# Nanobody swaps against a peptidase S24/S26A/S26B/S26C domain-containing protein

Target sequence: MLSKTSTTCFGTSKAEAKSRGSARVERLSRIVVRIHGDSMWPTFRDGDQVEAVAGLLPELGDIVVAKHPWKSVHIVKRVKDIQPSGFFLEGDNPDPTGSEDSHNFGPIPASLIIAAIPN

Starting nanobody, numbered sequentially along the chain: QVQLVESGGGLVQAGGSLRLSCAASGRPVYSINMAWFRQAPGKEREFVAAVLFTGSLEYADSVKGRFTISRDNAKNTVFLQMNSLKPEDTAVYYCAASRLYYFSTEPEDYDYWGQGTQVTVSS

Co-folded model of the target and the binder:
């Protein structure tokens, strides 16, 4: 099975993973992420479903699914910088009042990254 | 993308020391798992040491107590200090990097490789 179904969407983008172990990118766990809201417009639109890979450290320019550092929600944002304290995240949508990102909560440590969508 | 360049290899007498350097570009060394591997003539490439993105250190049993891996984030460089060298340490030493969250000793799990630097330990 190329992927296991997982779906849950409420507020920001959410993801659940069901995986078989993998040592390489092709064999790593994949999750389906359902996009809610417009923070990644025009790259992703509300309702889009995209596949993400768990178990990889993100590269600059990757889109990641991460836990919000102090809210019980997940976020989907792009890695704009890599700093010692973590990954600086920002949405693709130019409307800065539409969502929270690292301008609000700072860089996200790797422990809060759930999955990445490679460039 | 990520480029790794080793230096510091050479010829050394048994019991001596060498320090290898791996200069990285393309991403910070603290954001990825960095490792040293080595390959002796007629042998498969084998794991030597790693510094994980968390800062955790791992060593092959054959080098524990003699080799020390470290990183310098300001220089974006990883080092392998090799002390008490033995002729069986003779090999080409490779710097490697992996994006996996977990530690691996398998070369297939490493995404980026340097060209290697020769270390020769004479009796």
């Amino acid at each position: 099975m190329l992927s296991k179904t997982s779906t849950t969407c409420f507020g920001t983008s959410k993801a659940e993973a069901k995986s078989r172990g993998s040592a390489r990118v092709e064999r790593l766990s994949r999750i389906v992420v359902r996009i809610h809201g417009d923070s990644m417009w025009p790259t992703f639109r509300d309702g889009d479903q995209v596949e993400a890979v768990a178990g990889l450290l993100p590269e600059l320019g990757d889109i990641v699914v991460a836990k919000h550092p102090w809210k019980s929600v997940h976020i989907v944002k792009r890695v704009k910088d890599i700093q010692p304290s973590g990954f600086f995240l920002e949405g693709d949508n130019p409307d800065p009042t539409g969502s929270e990102d690292s301008h609000n909560f700072g860089p996200i440590p790797a422990s809060l990254i759930i999955a990445a969508i490679p460039n | 993308q990520v480029q790794l360049v080793e230096s510091g290899g050479g010829l050394v007498q048994a019991g001596g020391s060498l320090r290898l350097s791996c200069a990285a570009s393309g991403r910070p060394v603290y954001s990825i798992n960095m490792a040293w591997f080595r390959q002796a003539p007629g042998k498969e490439r084998e794991f030597v040491a790693a510094v994980l993105f968390t800062g955790s250190l791992e060593y092959a049993d054959s080098v524990k107590g003699r080799f020390t891996i470290s990183r310098d984030n300001a220089k974006n460089t990883v080092f392998l200090q090799m002390n008490s060298l033995k002729p069986e340490d003779t090999a080409v030493y490779y710097c490697a990097a992996s994006r996996l969250y977990y530690f691996s000793t398998e070369p297939e799990d490493y995404d980026y490789w340097g060209q290697g630097t020769q270390v020769t330990v004479s009796s």

All structures and binding effects here are predicted from computer models, not measured.

## Tyr30 to Arg, Leu100 to Tyr

Problem: How does predicted affinity change with these swaps in binding loops CDR1 and CDR3?

Solution: It falls. Tyr100 keeps leucine's contact with target Leu28, adding Leu56 and hydrogen bonds to Arg24 and the Val25 backbone. Arg30, however, loses tyrosine's hydrogen bond to the target's Ile82 backbone and its packing against Gln83 and Pro84, which may outweigh those gains. The starting design remains the baseline.

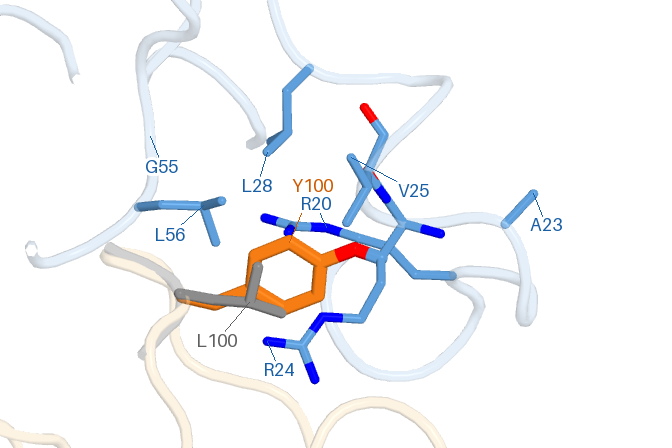
Leu100 to Tyr near target Arg24, Val25 and Leu28, with the old binder laid onto the new pose (old side chain gray, new orange, target blue). Only one of the repeated predictions is pictured each time, with dashes for its possible hydrogen bonds; the discussion ignores those that don't recur across predictions.

## Tyr30 to Trp, Arg99 to Phe, Asp111 to Glu

Problem: How do these swaps affect the computed favourability of binding?

Solution: It goes down sharply, and no reliable pose emerges. In the baseline's CDR3, Arg99 forms salt bridges with target Glu59 and Asp62, and Asp111 with target Arg24. Glutamate preserves Asp111's charge, but phenylalanine cannot pair with acids. That is a plausible cause, though Tyr30 is also replaced.

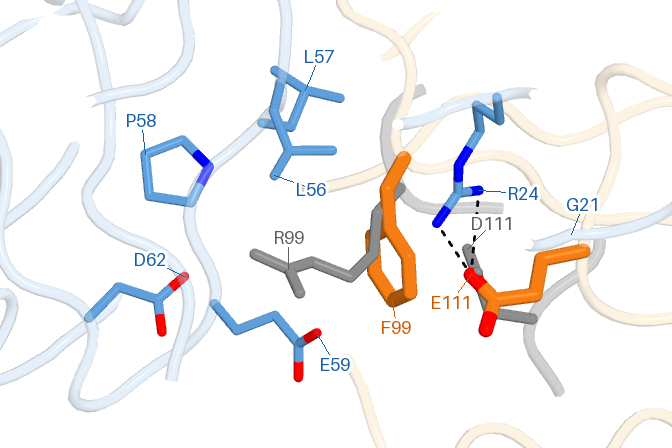
Arg99 to Phe and Asp111 to Glu near target Arg24, Glu59 and Asp62.

## Tyr30 to Asp, Tyr101 to His, Asp109 to Tyr

Problem: Is any binding benefit predicted from these swaps?

Solution: None; they are a large liability. In CDR3, His101 keeps tyrosine's backbone hydrogen bond to target Gly55 and its packing along Gly55 to Leu57, but loses Ala110. Tyr109 settles against target Arg24. Asp30 gives up the Ile82 bond and only grazes target Pro84, again suggesting that Tyr30 matters.

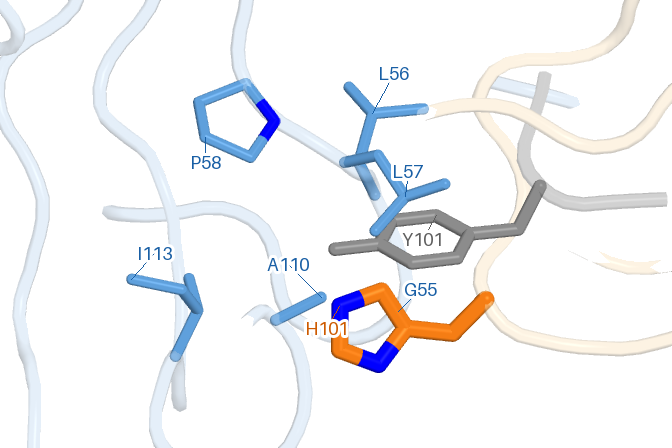
Tyr101 to His beside target Gly55, Leu56, Leu57 and Ala110.

## Leu100 to Gln, Tyr101 to Thr, Glu108 to Gln

Problem: What happens to predicted affinity with these CDR3 swaps?

Solution: It holds about steady, and the baseline stays. Gln100 loosens contact with target Leu28, while Gln108 gains a backbone hydrogen bond with target Arg24. Thr101 loses target Leu56 and Ala110 but keeps Gly55 and Leu57, so tyrosine's longer reach appears dispensable.

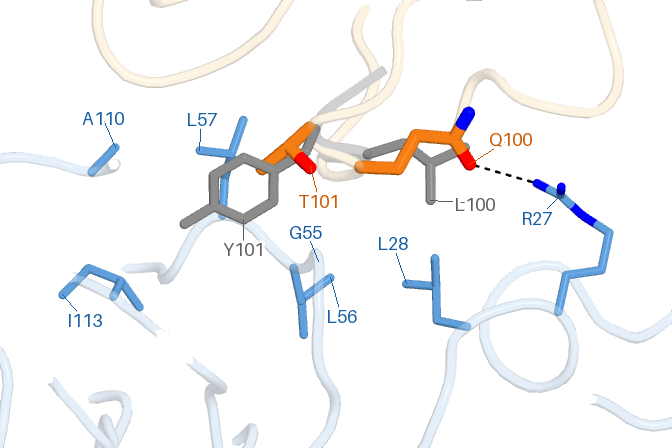
Tyr101 to Thr and Leu100 to Gln near target Leu28, Gly55 and Leu57.

## Arg27 to Phe, Phe53 to Ser

Problem: How does the modelled favourability of binding respond to these CDR1 and CDR2 swaps?

Solution: It goes down. Phe27 loses arginine's hydrogen bond to the target's Pro58 backbone, and the small Ser53 keeps target Leu57 but loses Ala110. The pose shifts, bringing binder Tyr30 and Ser31 against target Ile82, apparently without making up the losses.

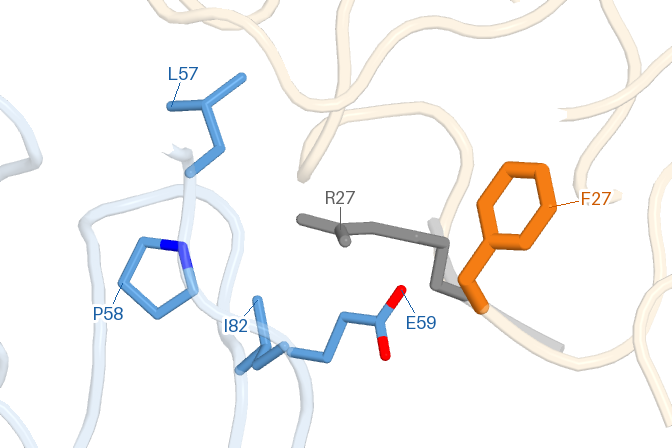
Arg27 to Phe near target Pro58 and Glu59.

## Pro28 to Ile, Tyr101 to Ile, Asp109 to Asn

Problem: Do these swaps bring any predicted benefit?

Solution: No, they are a liability. Ile28 rests against target Ile82 as proline did, and Asn109 gains a backbone hydrogen bond with target Arg24. Ile101 keeps target Gly55 and Leu57, just as the tolerated threonine did. The contacts leave the decline unexplained.

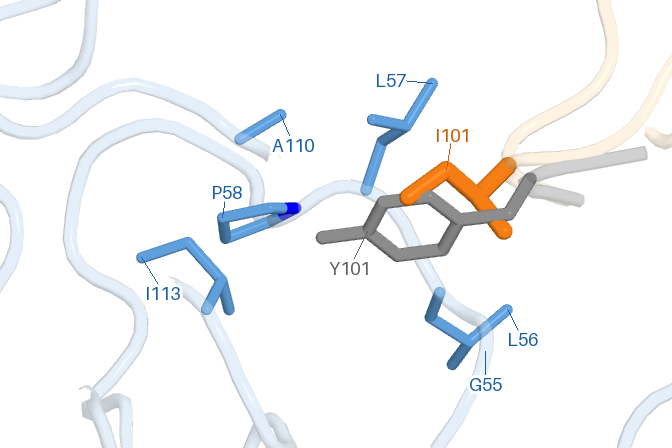
Tyr101 to Ile beside target Gly55 and Leu57.

## Ser31 to Ile, Tyr101 to Phe

Problem: How does predicted affinity change with this pair?

Solution: It falls steeply. In CDR1, Ile31 turns serine's glancing contacts into packing against target Ile82 and Phe87. Phe101 keeps target Gly55 to Leu57 and exchanges Ala110 for Ile113. Threonine also lost the Ala110 hydrogen bond without evident harm, so these contacts do not account for the drop.

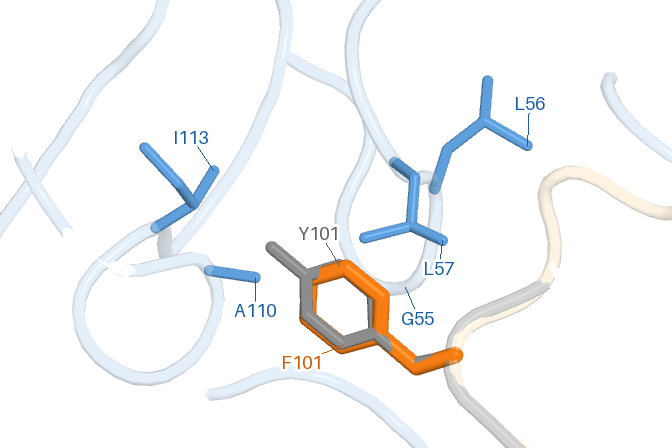
Tyr101 to Phe near target Leu57, Ala110 and Ile113, with the old binder laid onto the new pose.

## Leu100 to Pro, Tyr101 to Arg, Phe103 to Gly

Problem: What do these CDR3 swaps do to the computed favourability of binding?

Solution: It drops greatly, leaving no trustworthy pose. Proline may distort the backbone next to the bond with target Gly55, and Arg101 would bring charge to a leucine-rich surface. Phe103 had no lasting target contact to lose.

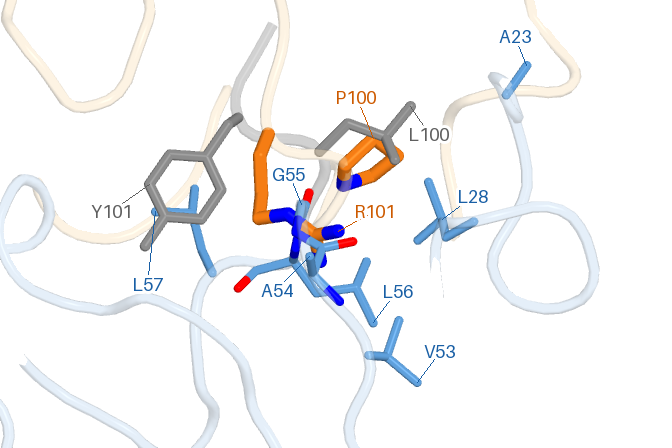
Tyr101 to Arg and Leu100 to Pro near target Leu28 and Gly55, with the variant laid onto the baseline's pose.

## Tyr30 to His, Arg99 to Val, Tyr101 to Trp

Problem: Is there a predicted benefit from this combination?

Solution: None. It is a severe liability, and the pose is uncertain. Valine cannot supply Arg99's salt bridges to target Glu59 and Asp62. His30 and the bulky Trp101 also alter interface positions, so no single swap can be blamed.

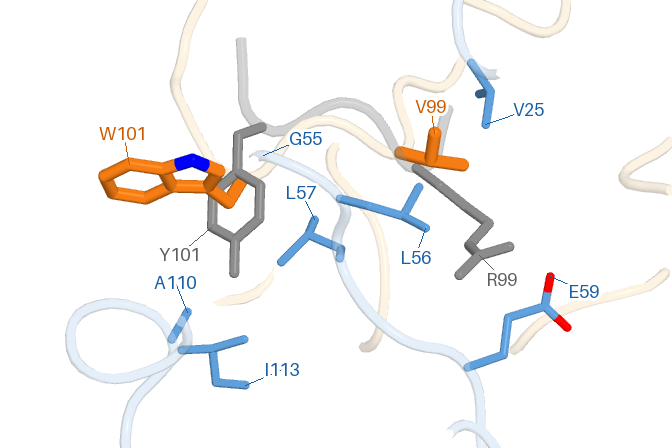
Tyr101 to Trp and Arg99 to Val near target Leu56, Leu57 and Glu59.

## Leu100 to Asn, Tyr101 to Met

Problem: What happens to predicted affinity with these neighbouring swaps?

Solution: It rises, and this variant becomes the baseline. Asn100 keeps target Leu28 and adds a hydrogen bond to the Ala23 backbone. Met101 retains target Gly55 and Leu57 while releasing Leu56 and Ala110. Binder Arg27 gains contact with target Glu59, and binder Asp111 loses its salt bridge. A small amide beside a flexible hydrophobic chain may fit better, but neither is tested alone.

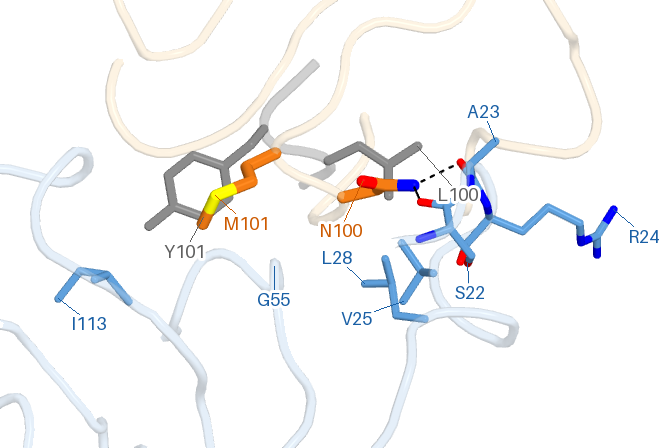
Tyr101 to Met and Leu100 to Asn near target Ala23, Leu28 and Gly55.

## Tyr30 to Asp, Ser98 to Glu, Tyr112 to Ile

Problem: How is the modelled favourability of binding affected by these swaps?

Solution: It goes far down, with no dependable pose. Ser98 and Tyr112 only brushed target Leu57 and Glu59, respectively. Glu98 might be repelled by that acidic neighbourhood, and Asp30 again removes the ring that lay against target Gln83 and Pro84.

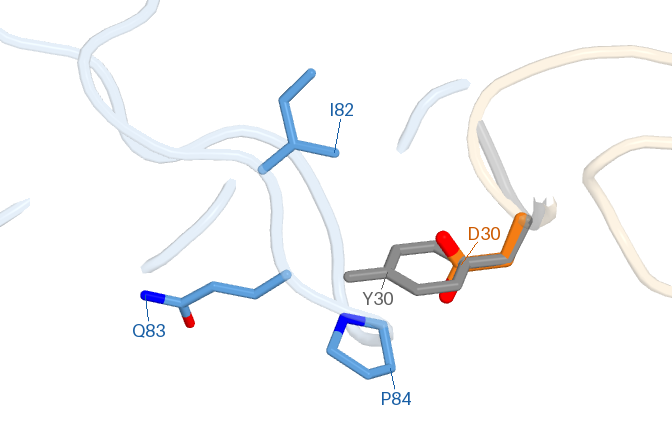
Tyr30 to Asp near target Ile82, Gln83 and Pro84, with the variant laid onto the baseline's pose.

## Arg27 to Lys, Asn33 to Tyr, Phe53 to Asp

Problem: Is any benefit predicted from these CDR1 and CDR2 swaps?

Solution: No, the penalty is large and the binder cannot be placed reliably. Lys27 preserves the positive charge near target Glu59. Asp53, though, would put a charge against nonpolar target Leu57 and Ala110, and Tyr33 may crowd Leu57, which asparagine only skimmed.

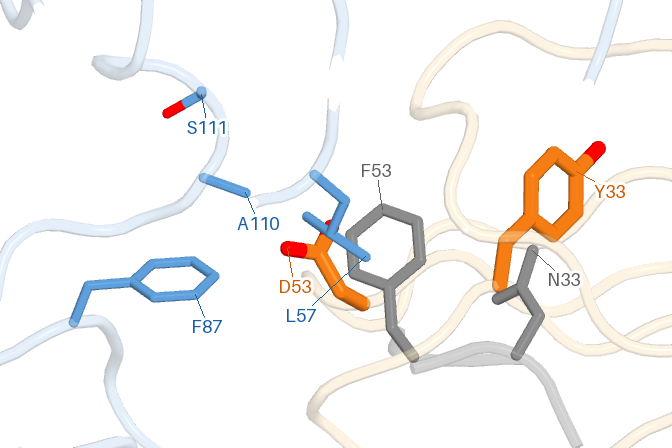
Phe53 to Asp and Asn33 to Tyr near target Leu57 and Ala110.

## Ser31 to Trp

Problem: How does this CDR1 swap change predicted affinity?

Solution: It rises, and Trp31 joins the baseline. Serine only brushed target Leu57 and Ile82. Tryptophan spreads across Ile82, Gly86, Phe87, Pro109 and Ala110 and hydrogen-bonds to the backbone of Gln83 and Pro84. As the pose shifts, binder Arg27 trades its bond to target Pro58 for a salt bridge with Glu59, which binder Tyr112 now also leans against. This lone swap earns the credit, probably by filling a largely hydrophobic site while satisfying its polar backbone.

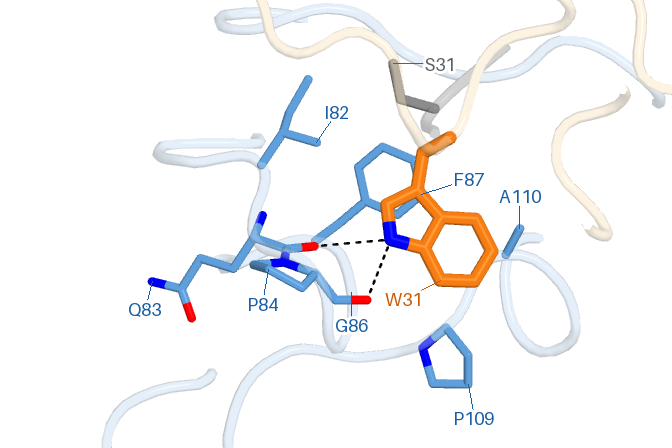
Ser31 to Trp among target Ile82, Gln83, Pro84, Phe87 and Pro109.

## Trp31 to His, Asn33 to Ser, Tyr112 to Phe

Problem: How does the computed favourability of binding respond to these swaps?

Solution: It goes down sharply. The smaller His31 keeps target Ile82, Gln83, Gly86 and Phe87 but loses Pro84, Pro109 and Ala110. Phe112, lacking a hydroxyl, loses its hydrogen bond and packing with target Glu59. Both losses may contribute, while Ser33 skims target Leu57 as asparagine did.

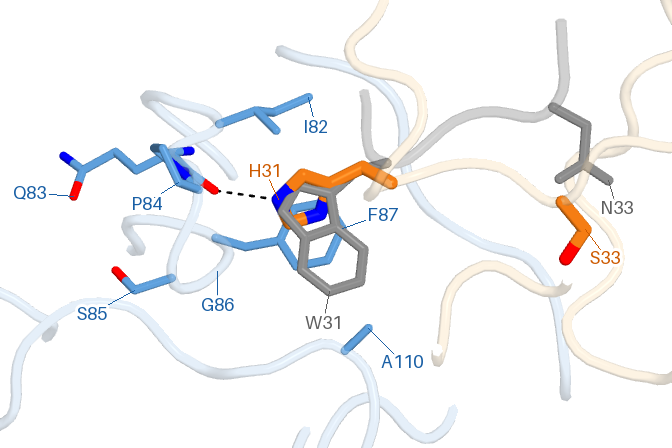
Trp31 to His and Asn33 to Ser near target Ile82, Gln83 and Phe87.

## Tyr110 to Phe

Problem: Does this CDR3 swap offer any predicted benefit?

Solution: No benefit, no harm, and the baseline stays. Tyrosine had no stable target contact and phenylalanine only grazes target Arg24, so the hydroxyl seems unimportant.

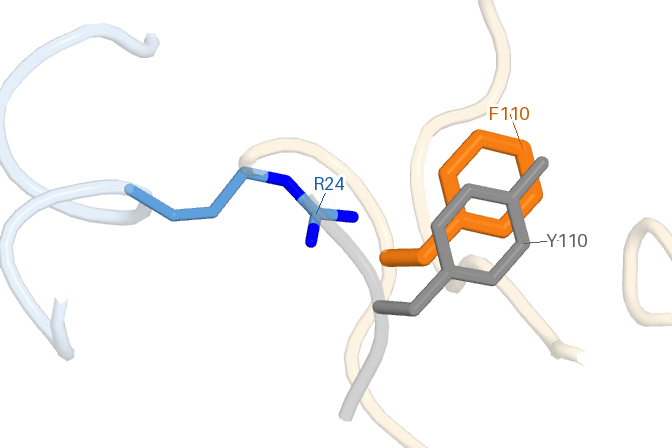
Tyr110 to Phe near target Arg24.

## Phe103 to Gly

Problem: What happens to predicted affinity with this CDR3 swap?

Solution: It holds about steady, so the baseline is unchanged. Neither residue engages the target, although binder Arg99 gains packing against target Leu57. The ring appears expendable.

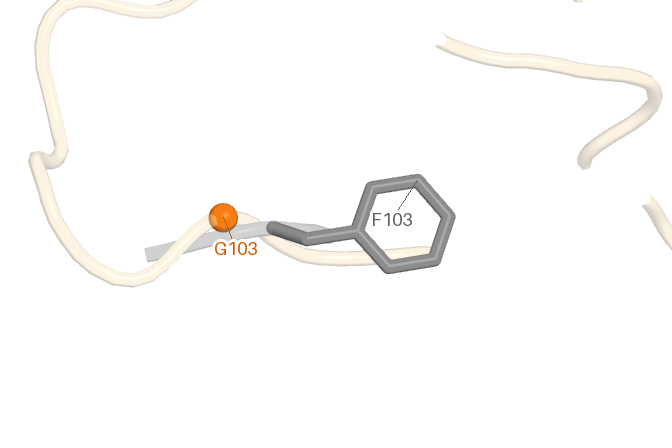
Phe103 to Gly, with no target residue close enough to draw.

## Glu58 to Lys, Phe103 to Gly, Tyr110 to Phe

Problem: How do these CDR2 and CDR3 swaps affect the modelled favourability of binding?

Solution: It goes up, and all three enter the baseline. None holds a contact with the target, though binder Tyr102 now rests against target Gly55. Gly103 and Phe110 were each neutral alone, pointing to the charge reversal at 58 or a combined effect. The contacts cannot settle which.

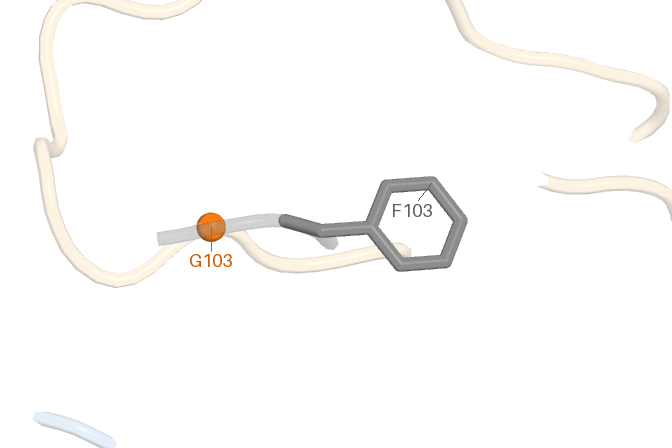
Phe103 to Gly, with no target residue within drawing range.

## Pro28 to Phe, Ile32 to Asn

Problem: Is any benefit predicted from these CDR1 swaps?

Solution: None; they are a major liability. Phe28 still meets target Ile82, and Asn32 loses only a faint contact with target Glu59. Yet binder Trp31 loses target Ile82 and its Pro84 hydrogen bond, and binder Tyr112 loses its packing with Glu59. Pro28 and Ile32 may help shape the loop that presents Trp31.

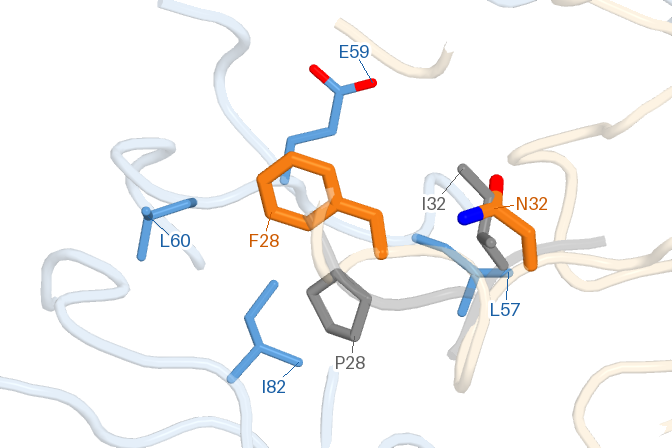
Pro28 to Phe and Ile32 to Asn near target Leu57, Glu59 and Ile82.

## The resulting design

The best design carries Ser31 to Trp, Glu58 to Lys, Leu100 to Asn, Tyr101 to Met, Phe103 to Gly and Tyr110 to Phe. It is predicted to bind far better than the start, with a confidently modelled interface.

Final sequence: QVQLVESGGGLVQAGGSLRLSCAASGRPVYWINMAWFRQAPGKEREFVAAVLFTGSLKYADSVKGRFTISRDNAKNTVFLQMNSLKPEDTAVYYCAASRNMYGSTEPEDFDYWGQGTQVTVSS

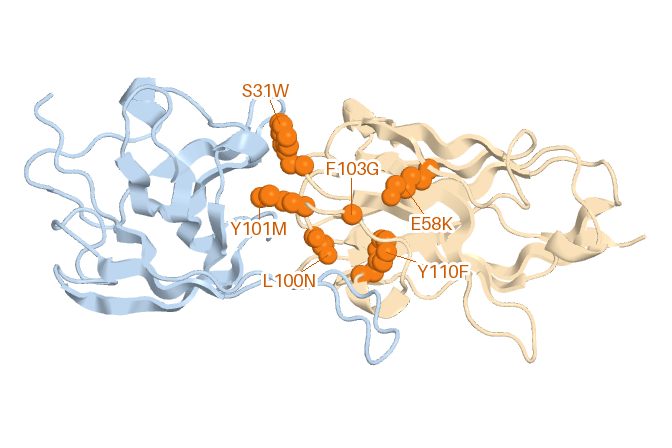
The final complex, with the target pale blue, the binder pale orange and changed side chains as orange spheres.

## What this target wants

The predictions favor large aromatics in CDR1 against the target's Ile82 to Phe87 stretch. Binder Trp31, which also reaches target Pro109 and helical Ala110, is the clearest single gain. Tyr30 and Pro28 sit beside it, and Phe53 covers target Leu57 and Ala110.

The target's acids favor positive or hydrogen-bonding partners: binder Arg99 for Glu59 and Asp62, and Arg27 and Tyr112 for Glu59. Binder positions 99 and 101 also pair backbone to backbone with the target loop at Leu57 and Gly55. Here the predictions favor flexible Met101 together with Asn100, which lies against target Leu28.

The predictions argue against replacing Tyr30 or Arg99, shrinking Trp31, making position 53 polar, putting other aromatics at 101 or altering Pro28 and Ile32. Those warnings all come from combined swaps, so individual blame remains uncertain.